Q: A phenylalanine sits in the middle of a strand at this site on a TusA family sulfurtransferase from an Anaerolineae bacterium. The binder is a nanobody, and both chains are numbered sequentially.

Target: MERKTQVETEASQSVFGANVFCDVGGKCCADGPIEEISALMRNLEPGQTLEVRATHVSVMADLGPWTRLTGNEIVQHENDRYLLRRGG

Starting nanobody: QVQLQESGGGLVMTGGSLRLSCAVSGRISSDSQIAWFRQAPGKEREFVSGMYWGKNITYSADSVKDRFTISRDKTKNTVYLQMNSLKPEDTAVYYCAATRGGGNGGTKLEKDYDYWGQGTQVTVSS

Predicted starting complex, target first:
């Protein structure tokens, strides 16, 4: 019998199979989620991926311009999840 | 002082699943990272998957990112590695490791981890 792991406080996990997953939740940009995303992206190798779960519209609006400015790429977007690729 | 004890290893068929547990005792800061490493016979120990103890941020190696999921239960002071779609090349001793805290996120370097468990054997047969 397989015992179900109880991690009910685990809000979400990567659905894209990204190298790094970060759930910023409902934080708006004033709470610093873009800075956190930037730090995580800097620590990736080119071609590696970061999946972000974000539910606040200000984060959604800022990710596009931010990726273009920093030379990164939004590879996939579904619902509240964004798959970002480092460099290139 | 932090102590780590792995459990959940065993023998499983190709395509099967296992869940490893790492029980943590001692003081763990929210900035500590806890990770799984593995070492196959004759190979160097390699990073598998890790996460921050106090943040919802996880990291996975390319070879497992589609199949393995790391999680934690802070009420039980335990970190889990759910391993699905297992392959013979996943056969290894799996180690739980933790950093002291601080530093940049997502370290995959063995030398950055200060605390290590004794390991648990996972064997995937054809």
């Amino acid at each position: 019998m397989e015992r179900k792991t109880q991690v009910e406080t685990e809000a979400s996990q990567s659905v894209f199979g990204a190298n790094v997953f970060c759930d910023v939740g409902g934080k708006c940009c004033a709470d610093g989620p873009i800075e956190e995303i930037s730090a995580l992206m800097r620590n990736l190798e080119p071609g590696q991926t970061l999946e972000v779960r974000a539910t606040h519209v200000s984060v959604m609006a800022d990710l596009g311009p931010w990726t273009r400015l920093t030379g990164n790429e939004i590879v996939q977007h579904e619902n509240d999840r964004y798959l970002l690729r480092r460099g290139g | 002082q932090v102590q780590l004890q792995e459990s959940g290893g065993g023998l499983v068929m190709t395509g099967g699943s296992l869940r490893l547990s790492c029980a943590v005792s001692g003081r763990i800061s929210s900035d500590s990272q806890i990770a799984w490493f593995r070492q196959a016979p004759g190979k160097e120990r390699e990073f598998v998957s890790g996460m921050y103890w106090g943040k919802n941020i996880t990291y996975s190696a390319d070879s497992v990112k589609d199949r393995f999921t790391i999680s934690r239960d802070k009420t039980k002071n335990t970190v889990y590695l759910q391993m699905n779609s297992l392959k013979p090349e996943d056969t290894a001793v799996y180690y739980c490791a933790a950093t002291r805290g601080g530093g940049n996120g997502g370290t995959k370097l063995e030398k950055d981890y200060d605390y290590w468990g004794q390991g648990t054997q996972v064997t995937v047969s054809s």

How do they meet?

A: All structures and outcomes here are computed; no nanobody was made or assayed. The phenylalanine is target F21, in the strand V20 to D23. The nanobody's CDR2 and neighboring framework pair with this strand and the loop before it, while CDR3 lies near a target helix carrying E36, L40 and N43. Every residue we name above position 50 is the nanobody's, and the rest are the target's. The best design so far is the reference.

Q: What does I57W+G105H+K108L do? I57 in CDR2 rests against target C22, while G105 and K108 in CDR3 graze N43 and Q48.

A: Predicted affinity falls, and the mutant cannot be placed reliably. Tryptophan may be too bulky beside C22, though any of the substitutions could be responsible.

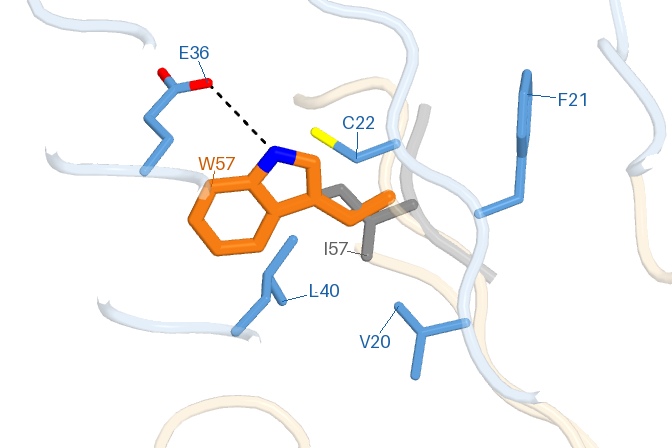
I57W near target C22 and L40, with the old side chain gray, the new one orange and target residues blue. Here and below, any dashes link polar atoms that lie close in one sampled model; a bond that most other predictions lack is treated as absent in the text.

Q: And K55D+I57T+G105Y? K55 only brushes target E36; I57 meets C22, and G105 skims N43.

A: Predicted affinity is lower, with no dependable binding geometry. Aspartate could repel E36, and threonine gives up some hydrophobic surface.

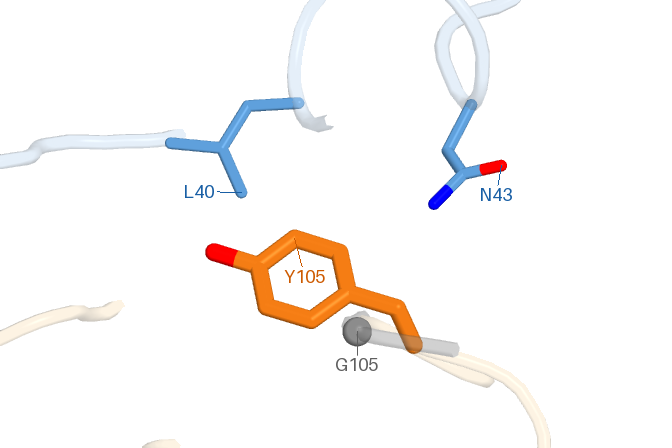
G105Y near target L40 and N43, with the mutant laid onto the reference's pose.

Q: M51L+N104R+G105S? M51 has no lasting target contact, and the other two graze N43.

A: Predicted affinity is about unchanged. None of the new residues holds a contact, which probably explains it. The starting design remains the reference.

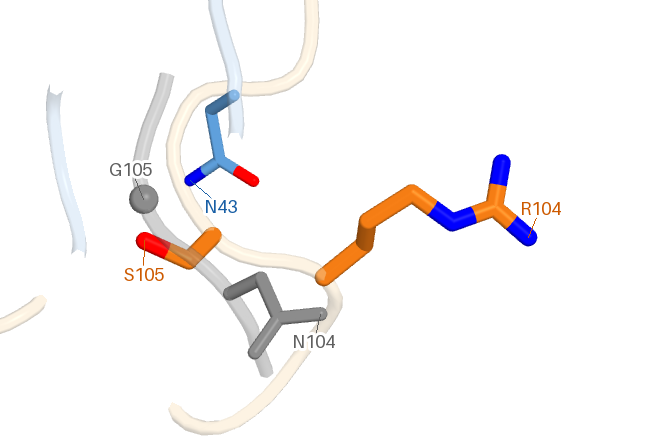
G105S and N104R beside target N43.

Q: In N56H+Y59N+N104H, N56 hydrogen-bonds to target D23, including backbone to backbone. Y59 lies against V20, and N104 is just within reach of N43.

A: Predicted affinity falls, and the pose is uncertain. Losing the ring over V20 or crowding D23 might disturb the strand pairing.

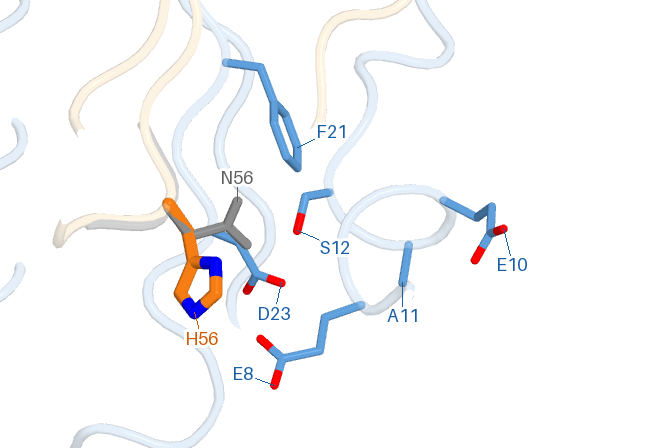
N56H near target S12, F21 and D23.

Q: What about N56V+G105L+K108L, replacing that D23 partner and the light contacts with N43 and Q48?

A: Predicted affinity stays about level. The placement is unreliable, so contacts offer no explanation, and the reference stands.

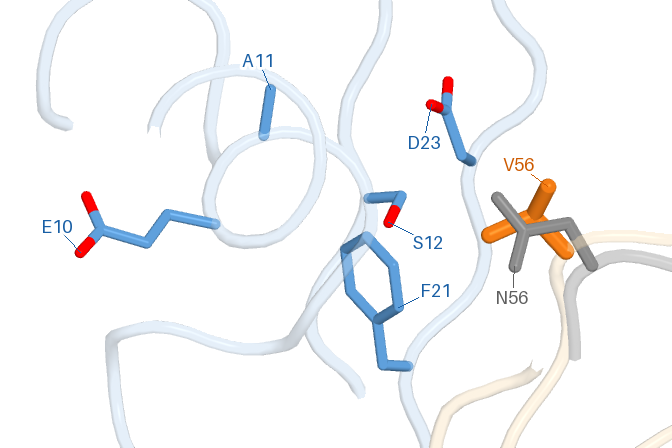
N56V near target S12, F21 and D23.

Q: T58Y+Y59W+N104Y? T58 pairs its backbone with target F21, Y59 covers V20, and N104 brushes N43.

A: Predicted affinity rises, and this becomes the reference. The pose shifts. Y58 keeps the backbone bond, lies against Q13 and F21, and hydrogen-bonds to the S14 backbone. W59 still covers V20, and Y104 only grazes N43. Elsewhere, K55 forms a salt bridge with E36, N56 bonds to S12 and I57 reaches E36, while K65 eases off G17 and A18. Y58's ring and hydroxyl plausibly help by linking target strand and loop, but the substitution is not isolated.

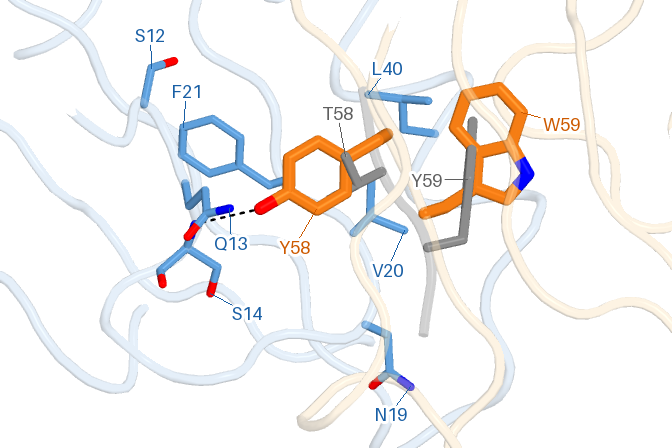
T58Y and Y59W with target Q13, S14, V20 and F21.

Q: N56S+W59Y, then? N56 bonds to target S12 and D23, and W59 sits on V20.

A: Predicted affinity is lower, and no trustworthy pose emerges. The smaller ring at 59 may matter, but its effect cannot be separated from the serine's.

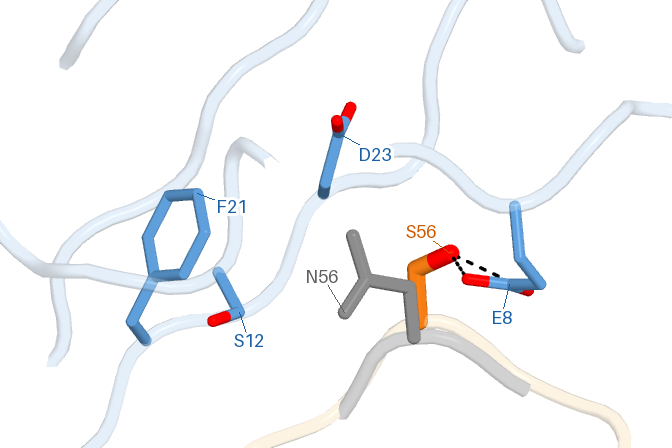
N56S near target S12, F21 and D23.

Q: How does M51N+T99N+G106L fare? M51 and T99 have no steady partners, and G106 skims target L40 and N43.

A: Predicted affinity is higher, and all three carry forward. L106 nestles against V20, L40 and N43, and its backbone hydrogen-bonds to N43. N51 and N99 stay clear of the target. Leucine probably fills a hydrophobic space between strand and helix, outweighing the loss of the K55 salt bridge, the N56 bond to S12 and W59's close fit on V20.

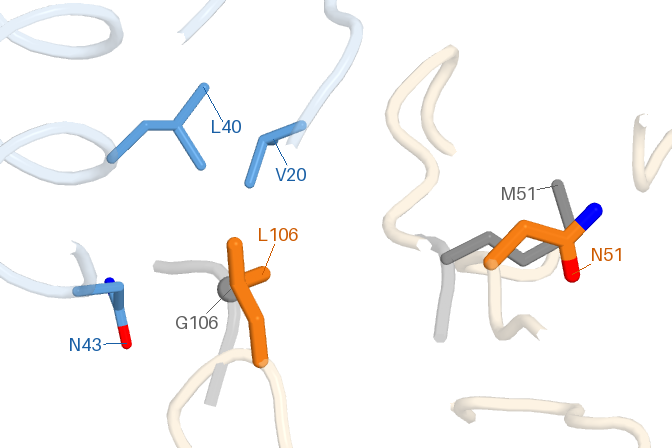
G106L and M51N, with target V20, L40 and N43.

Q: N56K+I57E+W59S? N56 pairs with target D23, I57 now touches C22 and L40, and W59 brushes N19 and V20.

A: Predicted affinity falls sharply, and the complex cannot be modelled with confidence. A likely cost is putting a charge against hydrophobic C22 and L40, near acidic E36. The long lysine and the lost ring may add to it.

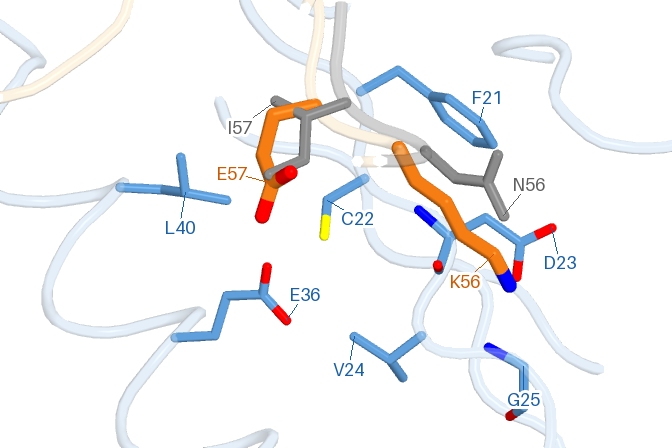
I57E and N56K near target C22, D23, E36 and L40, with the mutant laid onto the reference's pose.

Q: Take Y58T+W59Y+N99S. Y58 engages target Q13, S14 and F21, W59 grazes N19 and V20, and N99 has no stable contact.

A: Predicted affinity falls. T58 retains only the backbone bond to F21. The pose shifts, and L106 loses its bond to N43. Y59 settles against N19 and V20, and K65 against A18, apparently too little to compensate.

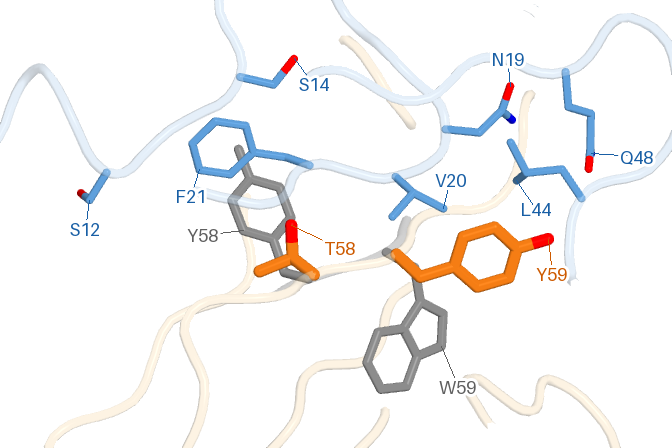
Y58T and W59Y with target S14, N19, V20 and F21.

Q: And N51M+Y58T+W59Y, which replaces the same two rings along with N51, a residue off the interface?

A: Again, predicted affinity is lower. Y59 meets V20, but T58 keeps just its backbone pairing, and the L106 bond to N43 disappears. The repeat implicates the shared substitutions, with Y58's lost contacts the likelier cause.

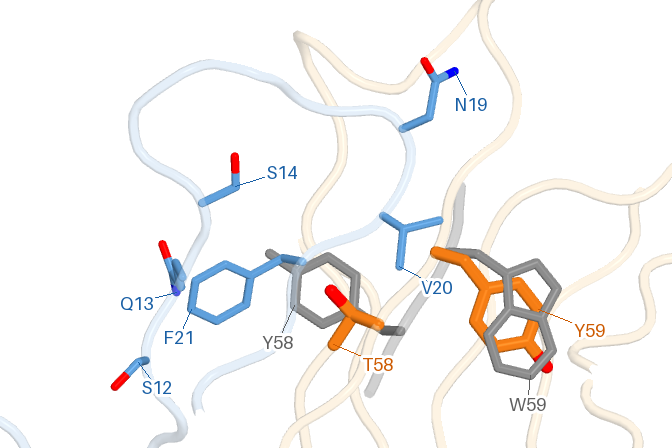
Y58T and W59Y with target Q13, S14, V20 and F21.

Q: N56V+G105Q+L106H? N56 pairs with target D23, G105 skims N43, and L106 contacts V20, L40 and N43.

A: Predicted affinity falls. V56 preserves the pairing, and Q105 hardly reaches N43. H106 touches L40 and N43 but loses V20 and the backbone bond. The K55 salt bridge and W59's fit on V20 return, yet the flat, polar histidine seems a poor replacement for leucine.

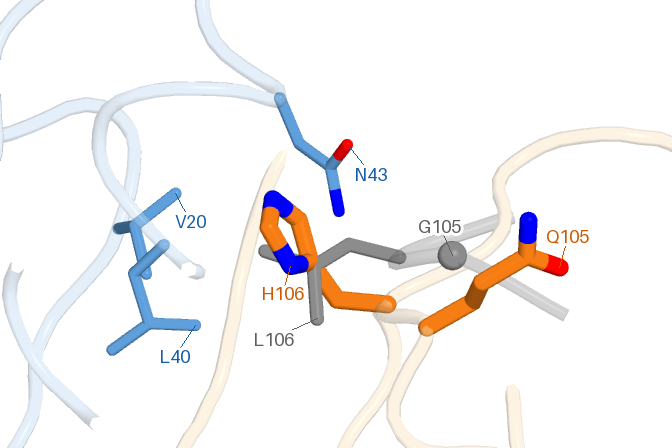
L106H and G105Q with target V20, L40 and N43.

Q: What of N56S+I57V+T107K? N56 lies along target D23, I57 against C22 and L40, and T107 has no regular partner.

A: Predicted affinity rises, making this the reference. S56 and V57 keep the same partners, K107 gains none, and W59 closes on V20 again. The contacts explain little of the gain. Serine at 56 is evidently tolerated here, which casts some suspicion on W59Y in the earlier N56S+W59Y mutant.

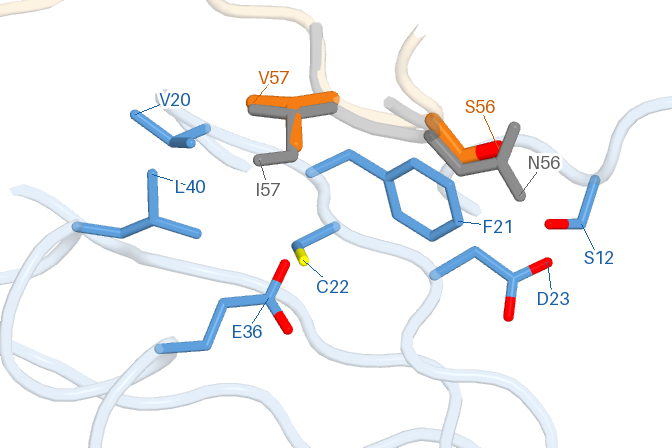
I57V and N56S with target C22, D23 and L40.

Q: S56K+Y104D+L106K? S56 pairs with target D23, Y104 brushes R42, and L106 sits among V20, L40 and N43.

A: Predicted affinity is far lower, with no credible pose. Burying lysine against V20 and L40 would be costly. Both mutants with K56 do badly despite the nearby acidic D23, though each brings other drastic substitutions.

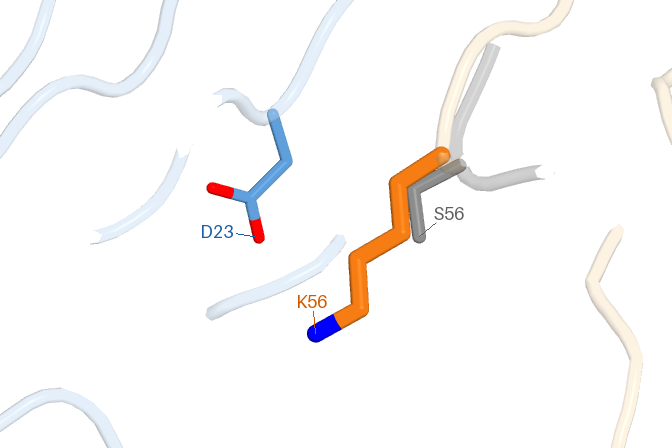
S56K beside target D23.

Q: How about V57I+G105T? V57 touches target C22 and L40, and G105 grazes N43.

A: Predicted affinity is higher, and both join the reference. I57 and T105 keep those same contacts, but Y104 now lies against E36 and A39 and hydrogen-bonds to E36. Threonine may stiffen CDR3 and position that ring, or isoleucine may fill its space better.

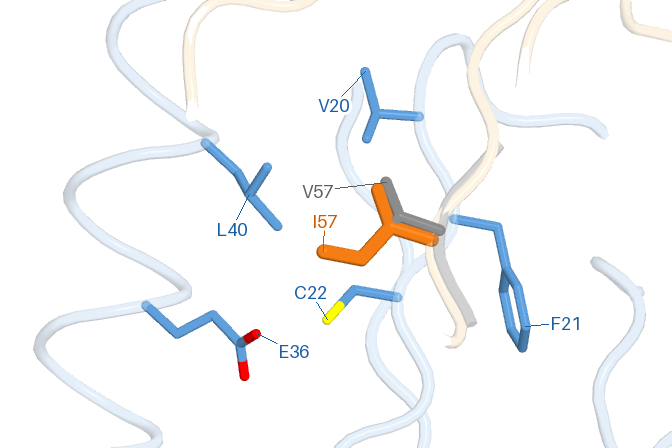
V57I with target C22, E36 and L40.

Q: S56T+I57S+L106I? S56 pairs backbones with target D23, I57 meets C22 and L40, and L106 spans V20, L40 and N43.

A: Predicted affinity falls steeply. T56 bonds to the D23 backbone, but the backbone pairing is gone. S57 reaches the same partners with less hydrophobic surface. I106 keeps only N43, and Y104 loses L40 and its bond to E36. The hydrophobic cluster around L40 appears to loosen.

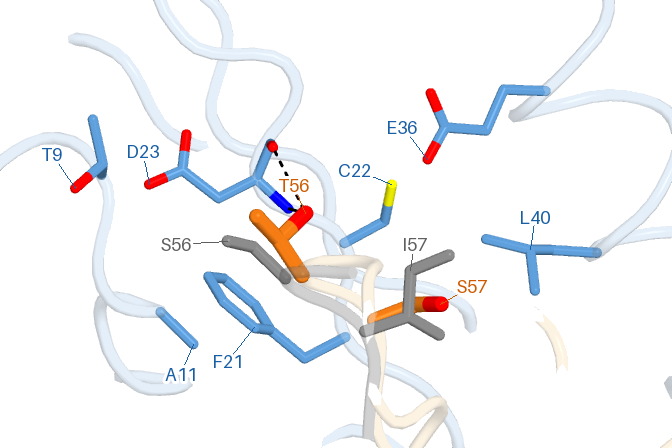
I57S and S56T with target C22, D23 and L40.

Q: And Y58F+Y104P? Y58 engages target Q13, S14 and F21. Y104 lies along E36, A39 and L40, bonding to E36 and, through its backbone, to N43.

A: Predicted affinity is lower. F58 holds F21 but loses Q13 and the S14 bond, as might be expected without the hydroxyl. P104 keeps only the backbone bond to N43. Either loss could account for the drop.

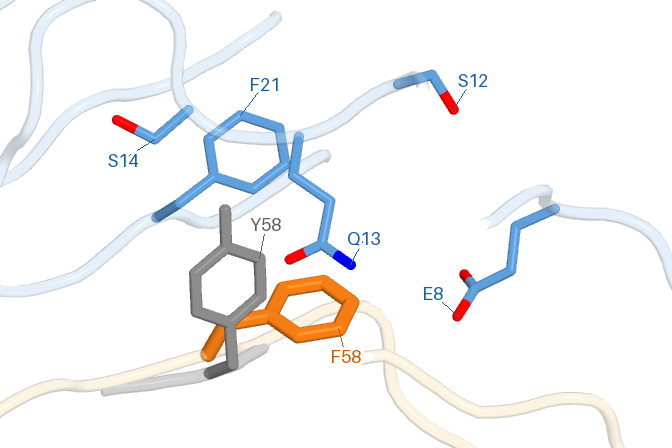
Y58F with target Q13, S14 and F21.

Q: Which design is best overall?

A: The reference produced by V57I+G105T. Relative to the start it carries M51N+N56S+T58Y+Y59W+T99N+N104Y+G105T+G106L+T107K. Its predicted affinity is far higher, and its interface is modelled with confidence.

Final nanobody: QVQLQESGGGLVMTGGSLRLSCAVSGRISSDSQIAWFRQAPGKEREFVSGNYWGKSIYWSADSVKDRFTISRDKTKNTVYLQMNSLKPEDTAVYYCAANRGGGYTLKKLEKDYDYWGQGTQVTVSS

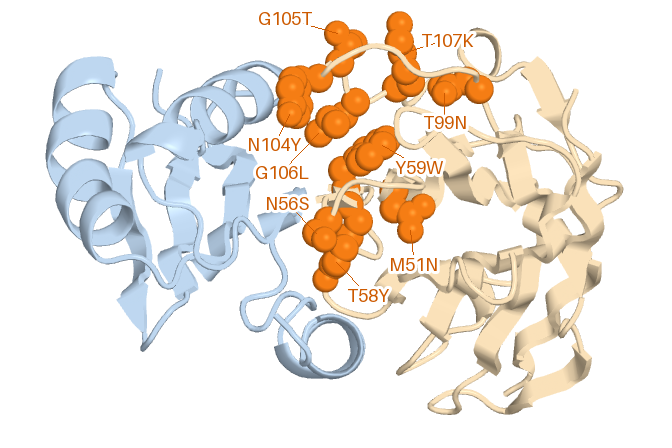
The whole final complex, with the target pale blue, the nanobody pale orange and side chains that differ from the start as orange spheres.

Q: What does this target want from a binder?

A: The predictions favor backbone pairing of nanobody positions 56, 58 and 60 with target D23, F21 and N19, supported by framework D62, K65 and T69 along the target loop. They favor a small residue such as serine at 56, isoleucine or valine at 57 against C22 and L40, tyrosine at 58 to link F21 with Q13 and S14, and tryptophan at 59 over V20. On the helix, they favor tyrosine at 104 along E36, A39 and L40, and leucine at 106 among V20, L40 and N43.

They disfavor lysine at 56, polar, charged or very bulky residues at 57, and giving up either tyrosine or L106, where even isoleucine reaches fewer partners. Because the substitutions always come in groups, each single-position preference remains an inference.